# Editing a minibinder against a peptidase MA-like domain-containing protein

The target is a peptidase MA-like domain-containing protein from Thermotogaceae.

Target sequence: MVSGFLRTRLEELVRICDLLGVEPNFDVLIVECETLSEFYQLTGRAYVIGAVYSKGIIVSQPFEVLRSKGVLEDVLLHELLHHIVSLNFDLPDRMQEGLILYLTGAKPQKLSGRHKEYLLWFMREVSYEEIPLVVDRYRRRSDIESR

Starting binder: MISEEELKEKVKEALENDEEEGIIYVPLSDLREIIEALRESPELRKKLKEILEELSDEFSETKLKRFESFFEEYV

A model of the two together, with the target as the first chain:
Amino acid sequence: MVSGFLRTRLEELVRICDLLGVEPNFDVLIVECETLSEFYQLTGRAYVIGAVYSKGIIVSQPFEVLRSKGVLEDVLLHELLHHIVSLNFDLPDRMQEGLILYLTGAKPQKLSGRHKEYLLWFMREVSYEEIPLVVDRYRRRSDIESR
Amino acid sequence: MISEEELKEKVKEALENDEEEGIIYVPLSDLREIIEALRESPELRKKLKEILEELSDEFSETKLKRFESFFEEYV
Repeated sequence: MVSGFLRTRLEELVRICDLLGVEPNFDVLIVECETLSEFYQLTGRAYVIGAVYSKGIIVSQPFEVLRSKGVLEDVLLHELLHHIVSLNFDLPDRMQEGLILYLTGAKPQKLSGRHKEYLLWFMREVSYEEIPLVVDRYRRRSDIESR
Repeated sequence: MISEEELKEKVKEALENDEEEGIIYVPLSDLREIIEALRESPELRKKLKEILEELSDEFSETKLKRFESFFEEYV
């Protein structure tokens, strides 16, 4: 594994966490597939999808493939944000995906399918200044606070 | 099937990375080899527990428990 690939994006991650009123969290397992075929077999996703996140696990295409496309850090940051957002908020899927795409600076003209749809929907419905208030409606309680 | 020494090396490699402390990283081939070894060998299952105890001075208890819990689900 090539170490330090997230290092240059840590400040961006912290700024996003501050905006959302949450703590950074890095408790993930990253599983790197060795080939695109393995990625497809394991995830069922077309190779245009660089990685997937579920329940603390990130499954990615080969890092060398993602690096050759110039997207490795973007892909891993995106999935780590799914982790952090999922820990702190119970967002509708459309909102969670659109939020993360928006906050990481994704461009609609470079997206297709559901990702483009969710980003455009989010941009239409939520301004940057509204984000803290909008997400706060979905904030998970840390525990049972009654009593 | 991997040896006890290979198991220790792969476990340490998965826990030891230059990212943030919470990250565990494993290539899929290593993940599969570890899972298969633990399924096939009670001796390696026992050795894994010893390895994790031995590594408790190098890695946080939370990280070690996350690693162990992940593999228990597949063994």

All structures here, and all calls on whether an edit strengthens, weakens or preserves binding, are computed rather than measured.

## 1. Glu19Arg and Gly22Pro

Glu19Arg with Gly22Pro is evaluated for its effect on binding, and the prediction is strongly unfavorable. In the binder's loop, Glu19 hydrogen-bonds to the backbone of target Gly4, Phe5 and Leu6, whereas arginine finds no lasting partner. Pro22 rests on target Phe26, but binder Ile23 loses its backbone hydrogen bond to that residue. Either losing the carboxylate or stiffening the loop could be responsible. The starting design remains the incumbent.

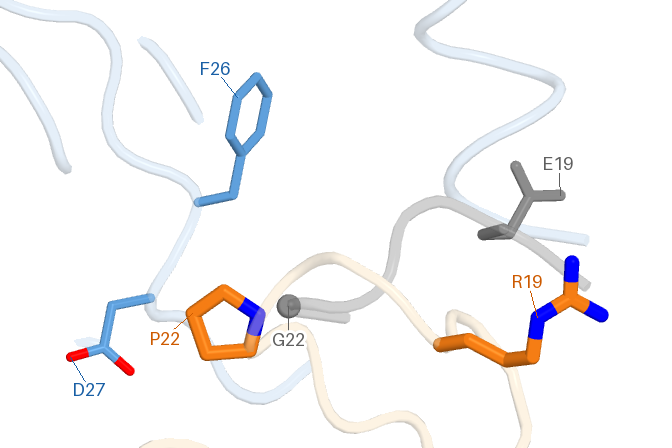
Glu19Arg and Gly22Pro near target Phe26 and Asp27, with the old binder overlaid on the new pose, old side chains gray, new ones orange and target residues blue. Dashes in these pictures mark polar contacts in a single prediction; the text goes by what most predictions agree on, which may be fewer bonds.

## 2. Tyr25Arg

Tyr25Arg — predicted call: no real difference. On the binder's strand, Tyr25 lies against target Met1, Ile30, Glu32 and Phe63 and hydrogen-bonds to Glu32. Arginine keeps Ile30 and Phe63 and forms a salt bridge with Glu32, which may offset what is lost as the pose shifts. The edit is not kept.

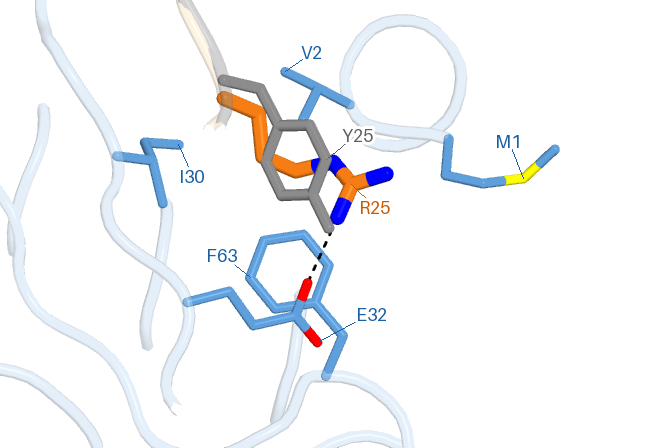
Tyr25Arg with target Met1, Val2, Ile30, Glu32 and Phe63.

## 3. Leu48Phe and Tyr74Phe

With Leu48Phe and Tyr74Phe, the binder's predicted hold on the target is much weaker. Position 48, in the third helix, has no stable target contact before or after. In the fourth helix, Phe74 reaches target Ile57, while binder Phe70 loses it. A bulkier residue 48 might disturb the binder's own packing, but the two effects cannot be separated. Both edits are dropped.

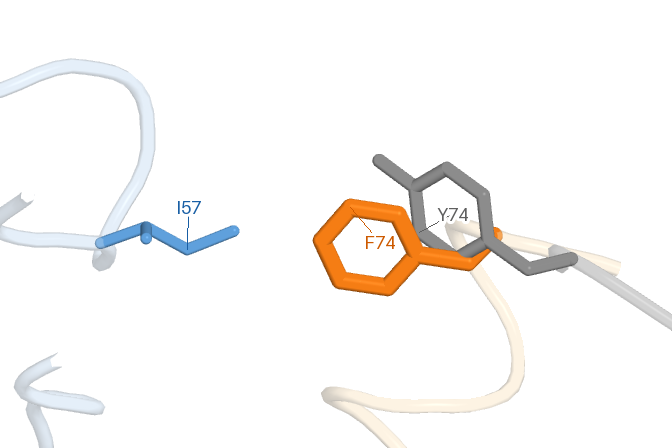
Tyr74Phe beside target Ile57.

## 4. Asp18Met

The computed verdict on Asp18Met is favorable. The loop aspartate hydrogen-bonds to target Ser3, while methionine instead lies against target Leu29, a good match for its flexible, nonpolar side chain. The binder also repositions, gaining a salt bridge from its Arg32 to target Glu34 and giving up Glu19's bonds to target Gly4 and Phe5. The benefit may therefore extend beyond the methionine contact. This variant becomes the incumbent.

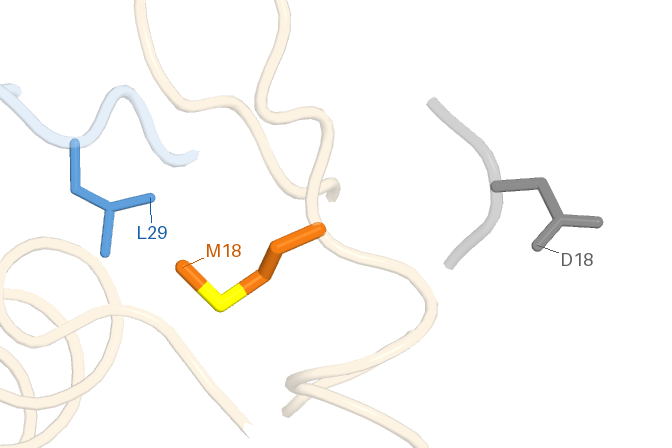
Asp18Met beside target Leu29, with the old binder overlaid on the new pose.

## 5. Val26Phe

Val26Phe — predicted call: far worse. Binder Val26 pairs its backbone with target Ile30 and Glu32, and its side chain touches Val31. Phenylalanine preserves the pairing but contacts target Leu29 instead, and binder Met18 loses its contact there. The ring probably crowds its neighbors, so valine stays.

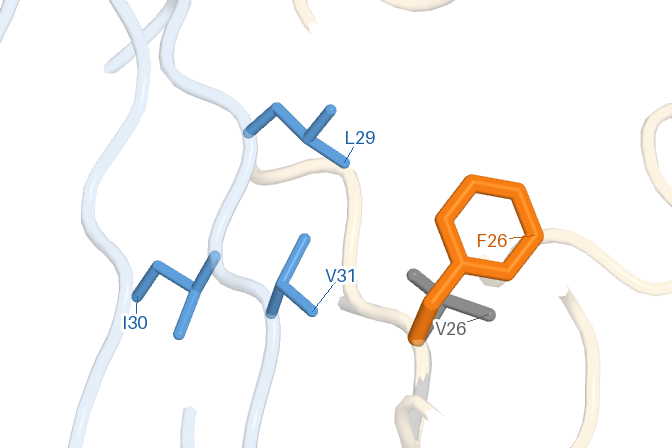
Val26Phe with target Leu29, Ile30 and Val31.

## 6. Glu21Asp and Tyr74Phe

With Glu21Asp and Tyr74Phe, the binder's modelled hold is stronger. Loop residue 21 hydrogen-bonds to target Ser3, through its backbone before the edit and its side chain afterward. In the incumbent's pose, Tyr74 already touches target Leu42, Thr43 and Val59, and phenylalanine adds Val52, Ser54 and Ile57.

Removing the hydroxyl plausibly lets the ring settle into this largely nonpolar patch. Still, neither edit is tested alone, and Tyr74Phe fares badly in variant 3, with another partner and background. Both edits carry forward.

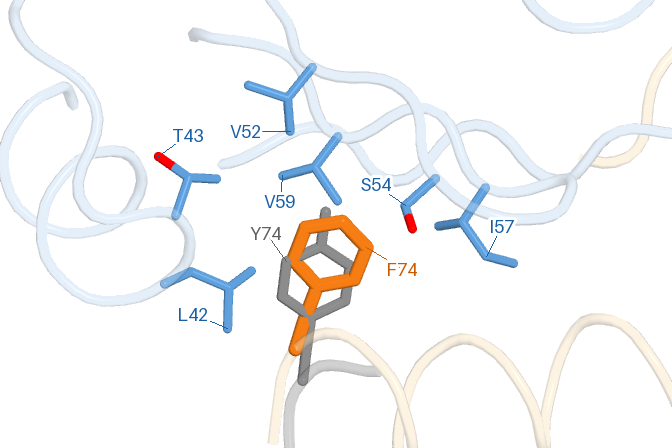
Tyr74Phe among target Leu42, Thr43, Val52, Ser54, Ile57 and Val59.

## 7. Val26Trp and Leu28Asn

For Val26Trp with Leu28Asn, the predicted effect on binding is very unfavorable. Trp26 loses target Val31 and the backbone bond to Glu32. Leu28, in the binder's second helix, nestles against target Val31, Cys33, Glu38 and Leu42. Asparagine keeps its backbone bond to Glu32 but trades that packing for a hydrogen bond to Glu38. Crowding and lost hydrophobic burial could both contribute, and the incumbent stands.

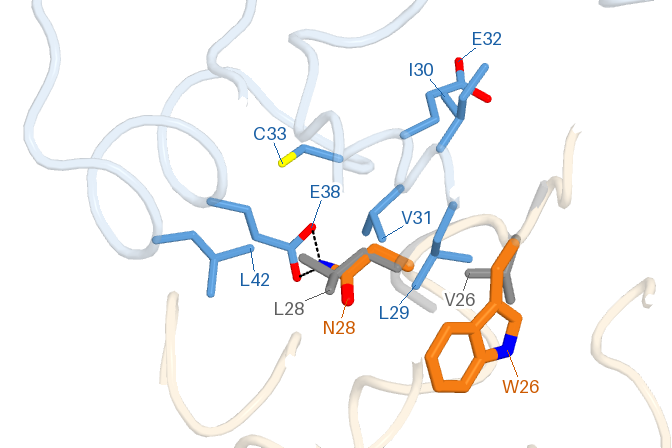
Val26Trp and Leu28Asn with target Leu29 through Cys33, Glu38 and Leu42.

## 8. Arg32Tyr and Glu73Trp

Arg32Tyr with Glu73Trp — computed call: about the same. Tyr32 replaces salt bridges to target Glu34 and Glu38 with packing and a hydrogen bond at Glu38. Trp73 still touches target Ser54 but loses the hydrogen bond to it and the salt bridge to Lys55. Binder Phe74 also loses some packing. The charge pairs may be worth little because water competes for them. Neither edit is kept.

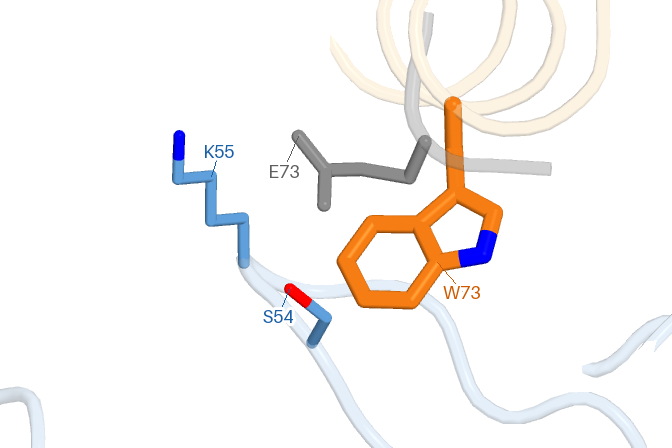
Glu73Trp near target Ser54 and Lys55.

## 9. Val26Ile

In the Val26Ile variant, the predicted hold is far weaker. Valine fits against target Leu29 and Val31, but with isoleucine the binder cannot be placed reliably, leaving no new contacts to interpret. Together with the aromatic replacements, this suggests too little room for even one more carbon. The incumbent is unchanged.

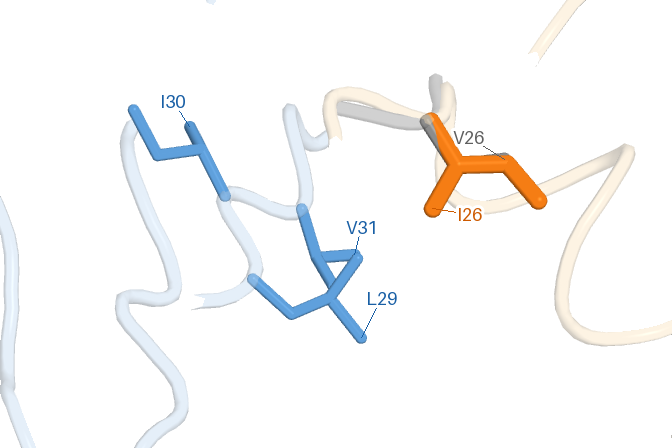
Val26Ile with target Leu29, Ile30 and Val31.

## 10. Ile24Glu and Arg32Asn

Ile24Glu with Arg32Asn is assessed for binding, and the prediction is neutral. On the binder's strand, Glu24 retains contact with target Leu29, presumably through its methylenes, and keeps the backbone bond to Ile30 while losing the one to Val28. Asn32 only grazes target Glu38, again suggesting that Arg32's salt bridges are dispensable. The pair is not carried forward.

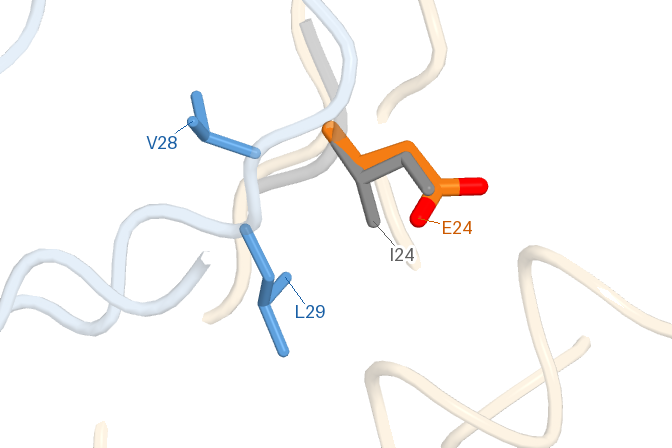
Ile24Glu beside target Val28 and Leu29.

## 11. Ile24Phe and Tyr25Val

Ile24Phe with Tyr25Val — predicted call: essentially no difference. Phe24 reproduces isoleucine's backbone bonds and its contact with target Leu29. Val25 lets go of target Glu32 but still touches Val2, Ile30 and Phe63, so nonpolar contact may matter more here than tyrosine's hydrogen bond. The incumbent stays.

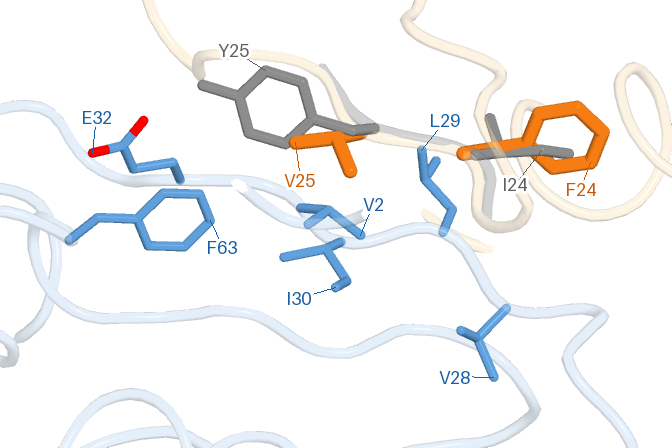
Ile24Phe and Tyr25Val with target Val2, Val28, Leu29, Ile30, Glu32 and Phe63.

## 12. Arg66Phe

In the Arg66Phe variant, the computed hold is about unchanged. From the fourth helix, Arg66 hydrogen-bonds to the backbone of target Asp27 and stretches across Val28, Leu29, Gly56 and Ile57. Phenylalanine covers the same residues without that bond, while the binder's loop rearranges its contacts. A positive charge seems unnecessary here, but the edit is not adopted.

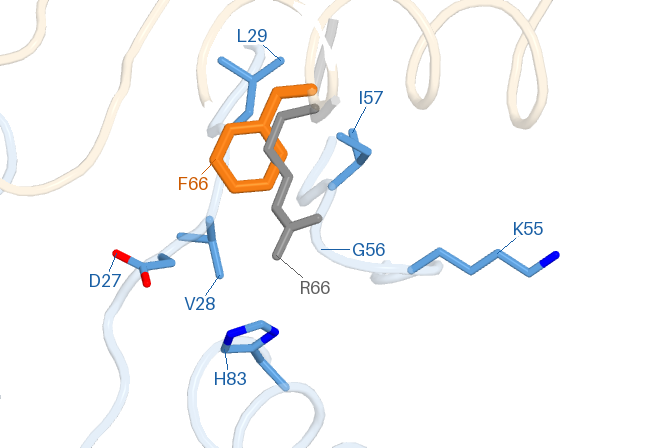
Arg66Phe with target Asp27 through Leu29, Lys55 through Ile57, and His83.

## 13. Tyr25Arg

On the current incumbent, the prediction for Tyr25Arg is strongly unfavorable. Arginine again touches target Ile30 and Phe63 and pairs with Glu32. However, it loses target Val2, and binder Ile24 loses its backbone bond to target Val28. Variant 10 tolerates losing that bond, so the contacts explain the drop only partly. Since the same edit is neutral in variant 2, its cost appears to depend on the surrounding sequence and pose. Tyrosine stays.

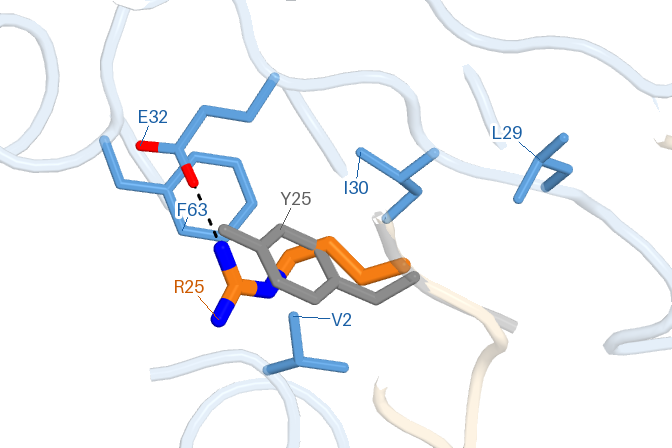
Tyr25Arg with target Val2, Leu29, Ile30, Glu32 and Phe63.

## 14. Thr62Ile and Arg66Trp

Thr62Ile with Arg66Trp — modelled call: much worse. In the fourth helix, Thr62 leans on target Asp27, which isoleucine hardly reaches. Trp66 retains arginine's packing partners and the hydrogen bond to the Asp27 backbone. These modest changes do not explain so large a decline. Both edits are discarded.

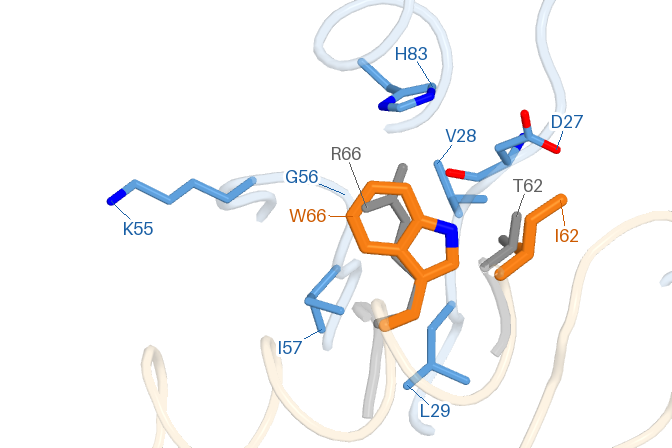
Thr62Ile and Arg66Trp with target Asp27 through Leu29, Lys55 through Ile57, and His83.

## 15. Phe70Ile

In the Phe70Ile variant, the hold is expected to be much weaker. Binder Phe70 spans target Val31, Leu42, Ile57 and Val59, and no dependable bound arrangement emerges with isoleucine. The shorter, branched side chain probably cannot fill this hydrophobic patch as the ring does. Phenylalanine is retained.

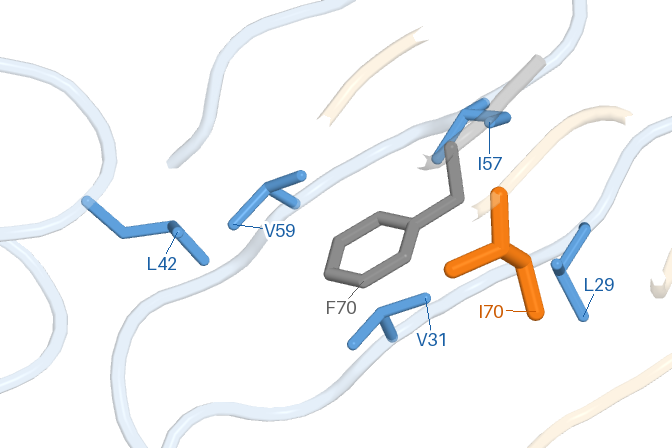
Phe70Ile with target Leu29, Val31, Leu42, Ile57 and Val59.

## 16. Val26Ala and Ser69Gln

Val26Ala with Ser69Gln is evaluated for binding, and the prediction is favorable. Ala26 gives up side-chain contact with target Leu29 and Val31 but keeps its backbone bonds to Ile30 and Glu32. In the fourth helix, Gln69 touches target Ile57, as serine does. The binder's loop gains hydrogen bonds from Glu19 to the backbone of target Met1, and from the backbones of Asp21 and Ile23 to target Ser3.

Relief of crowding would fit the other results at position 26, although Gln69 may contribute too. Both edits are kept.

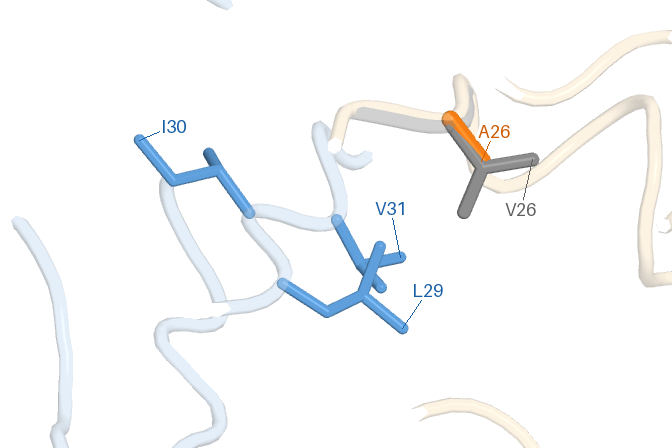
Val26Ala with target Leu29, Ile30 and Val31.

## The resulting design

Variant 16 is the best overall, and its predicted binding is far better than the starting design's. It carries Asp18Met, Glu21Asp, Val26Ala, Ser69Gln and Tyr74Phe.

Final binder: MISEEELKEKVKEALENMEEDGIIYAPLSDLREIIEALRESPELRKKLKEILEELSDEFSETKLKRFEQFFEEFV

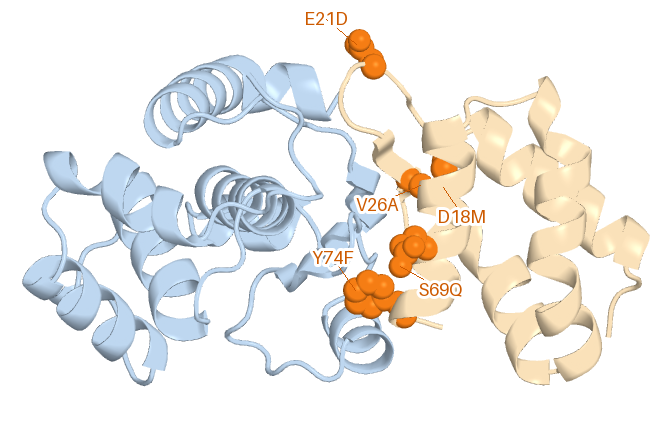
The final complex, with the target pale blue, the binder pale orange and side chains that differ from the start as orange spheres.

## What this target wants from a binder

The predictions favor a binder strand whose residues 24 and 26 pair with the backbone of target Val28, Ile30 and Glu32, backed by hydrophobic side chains from the helices. Position 26 does best when small, as alanine or valine. Position 70 favors phenylalanine over isoleucine, and methionine at 18, against target Leu29, improves on aspartate. Leu28 and Phe74 also suit the nonpolar surface around target Leu42, though that evidence comes from paired edits.

Binder position 25 appears to need an uncharged side chain reaching target Val2, Ile30 and Phe63 in the later pose. Positions 24, 32 and 73 look more forgiving, and 66 accepts arginine or phenylalanine.

The predictions argue against enlarging binder residue 26, removing the ring at 70, or placing arginine at 25 in the later pose. They also disfavor the pairs containing Gly22Pro, Leu28Asn, Leu48Phe or Arg66Trp, without singling out one edit. Overall, they favor backbone pairing and well-fitted nonpolar contacts over salt bridges.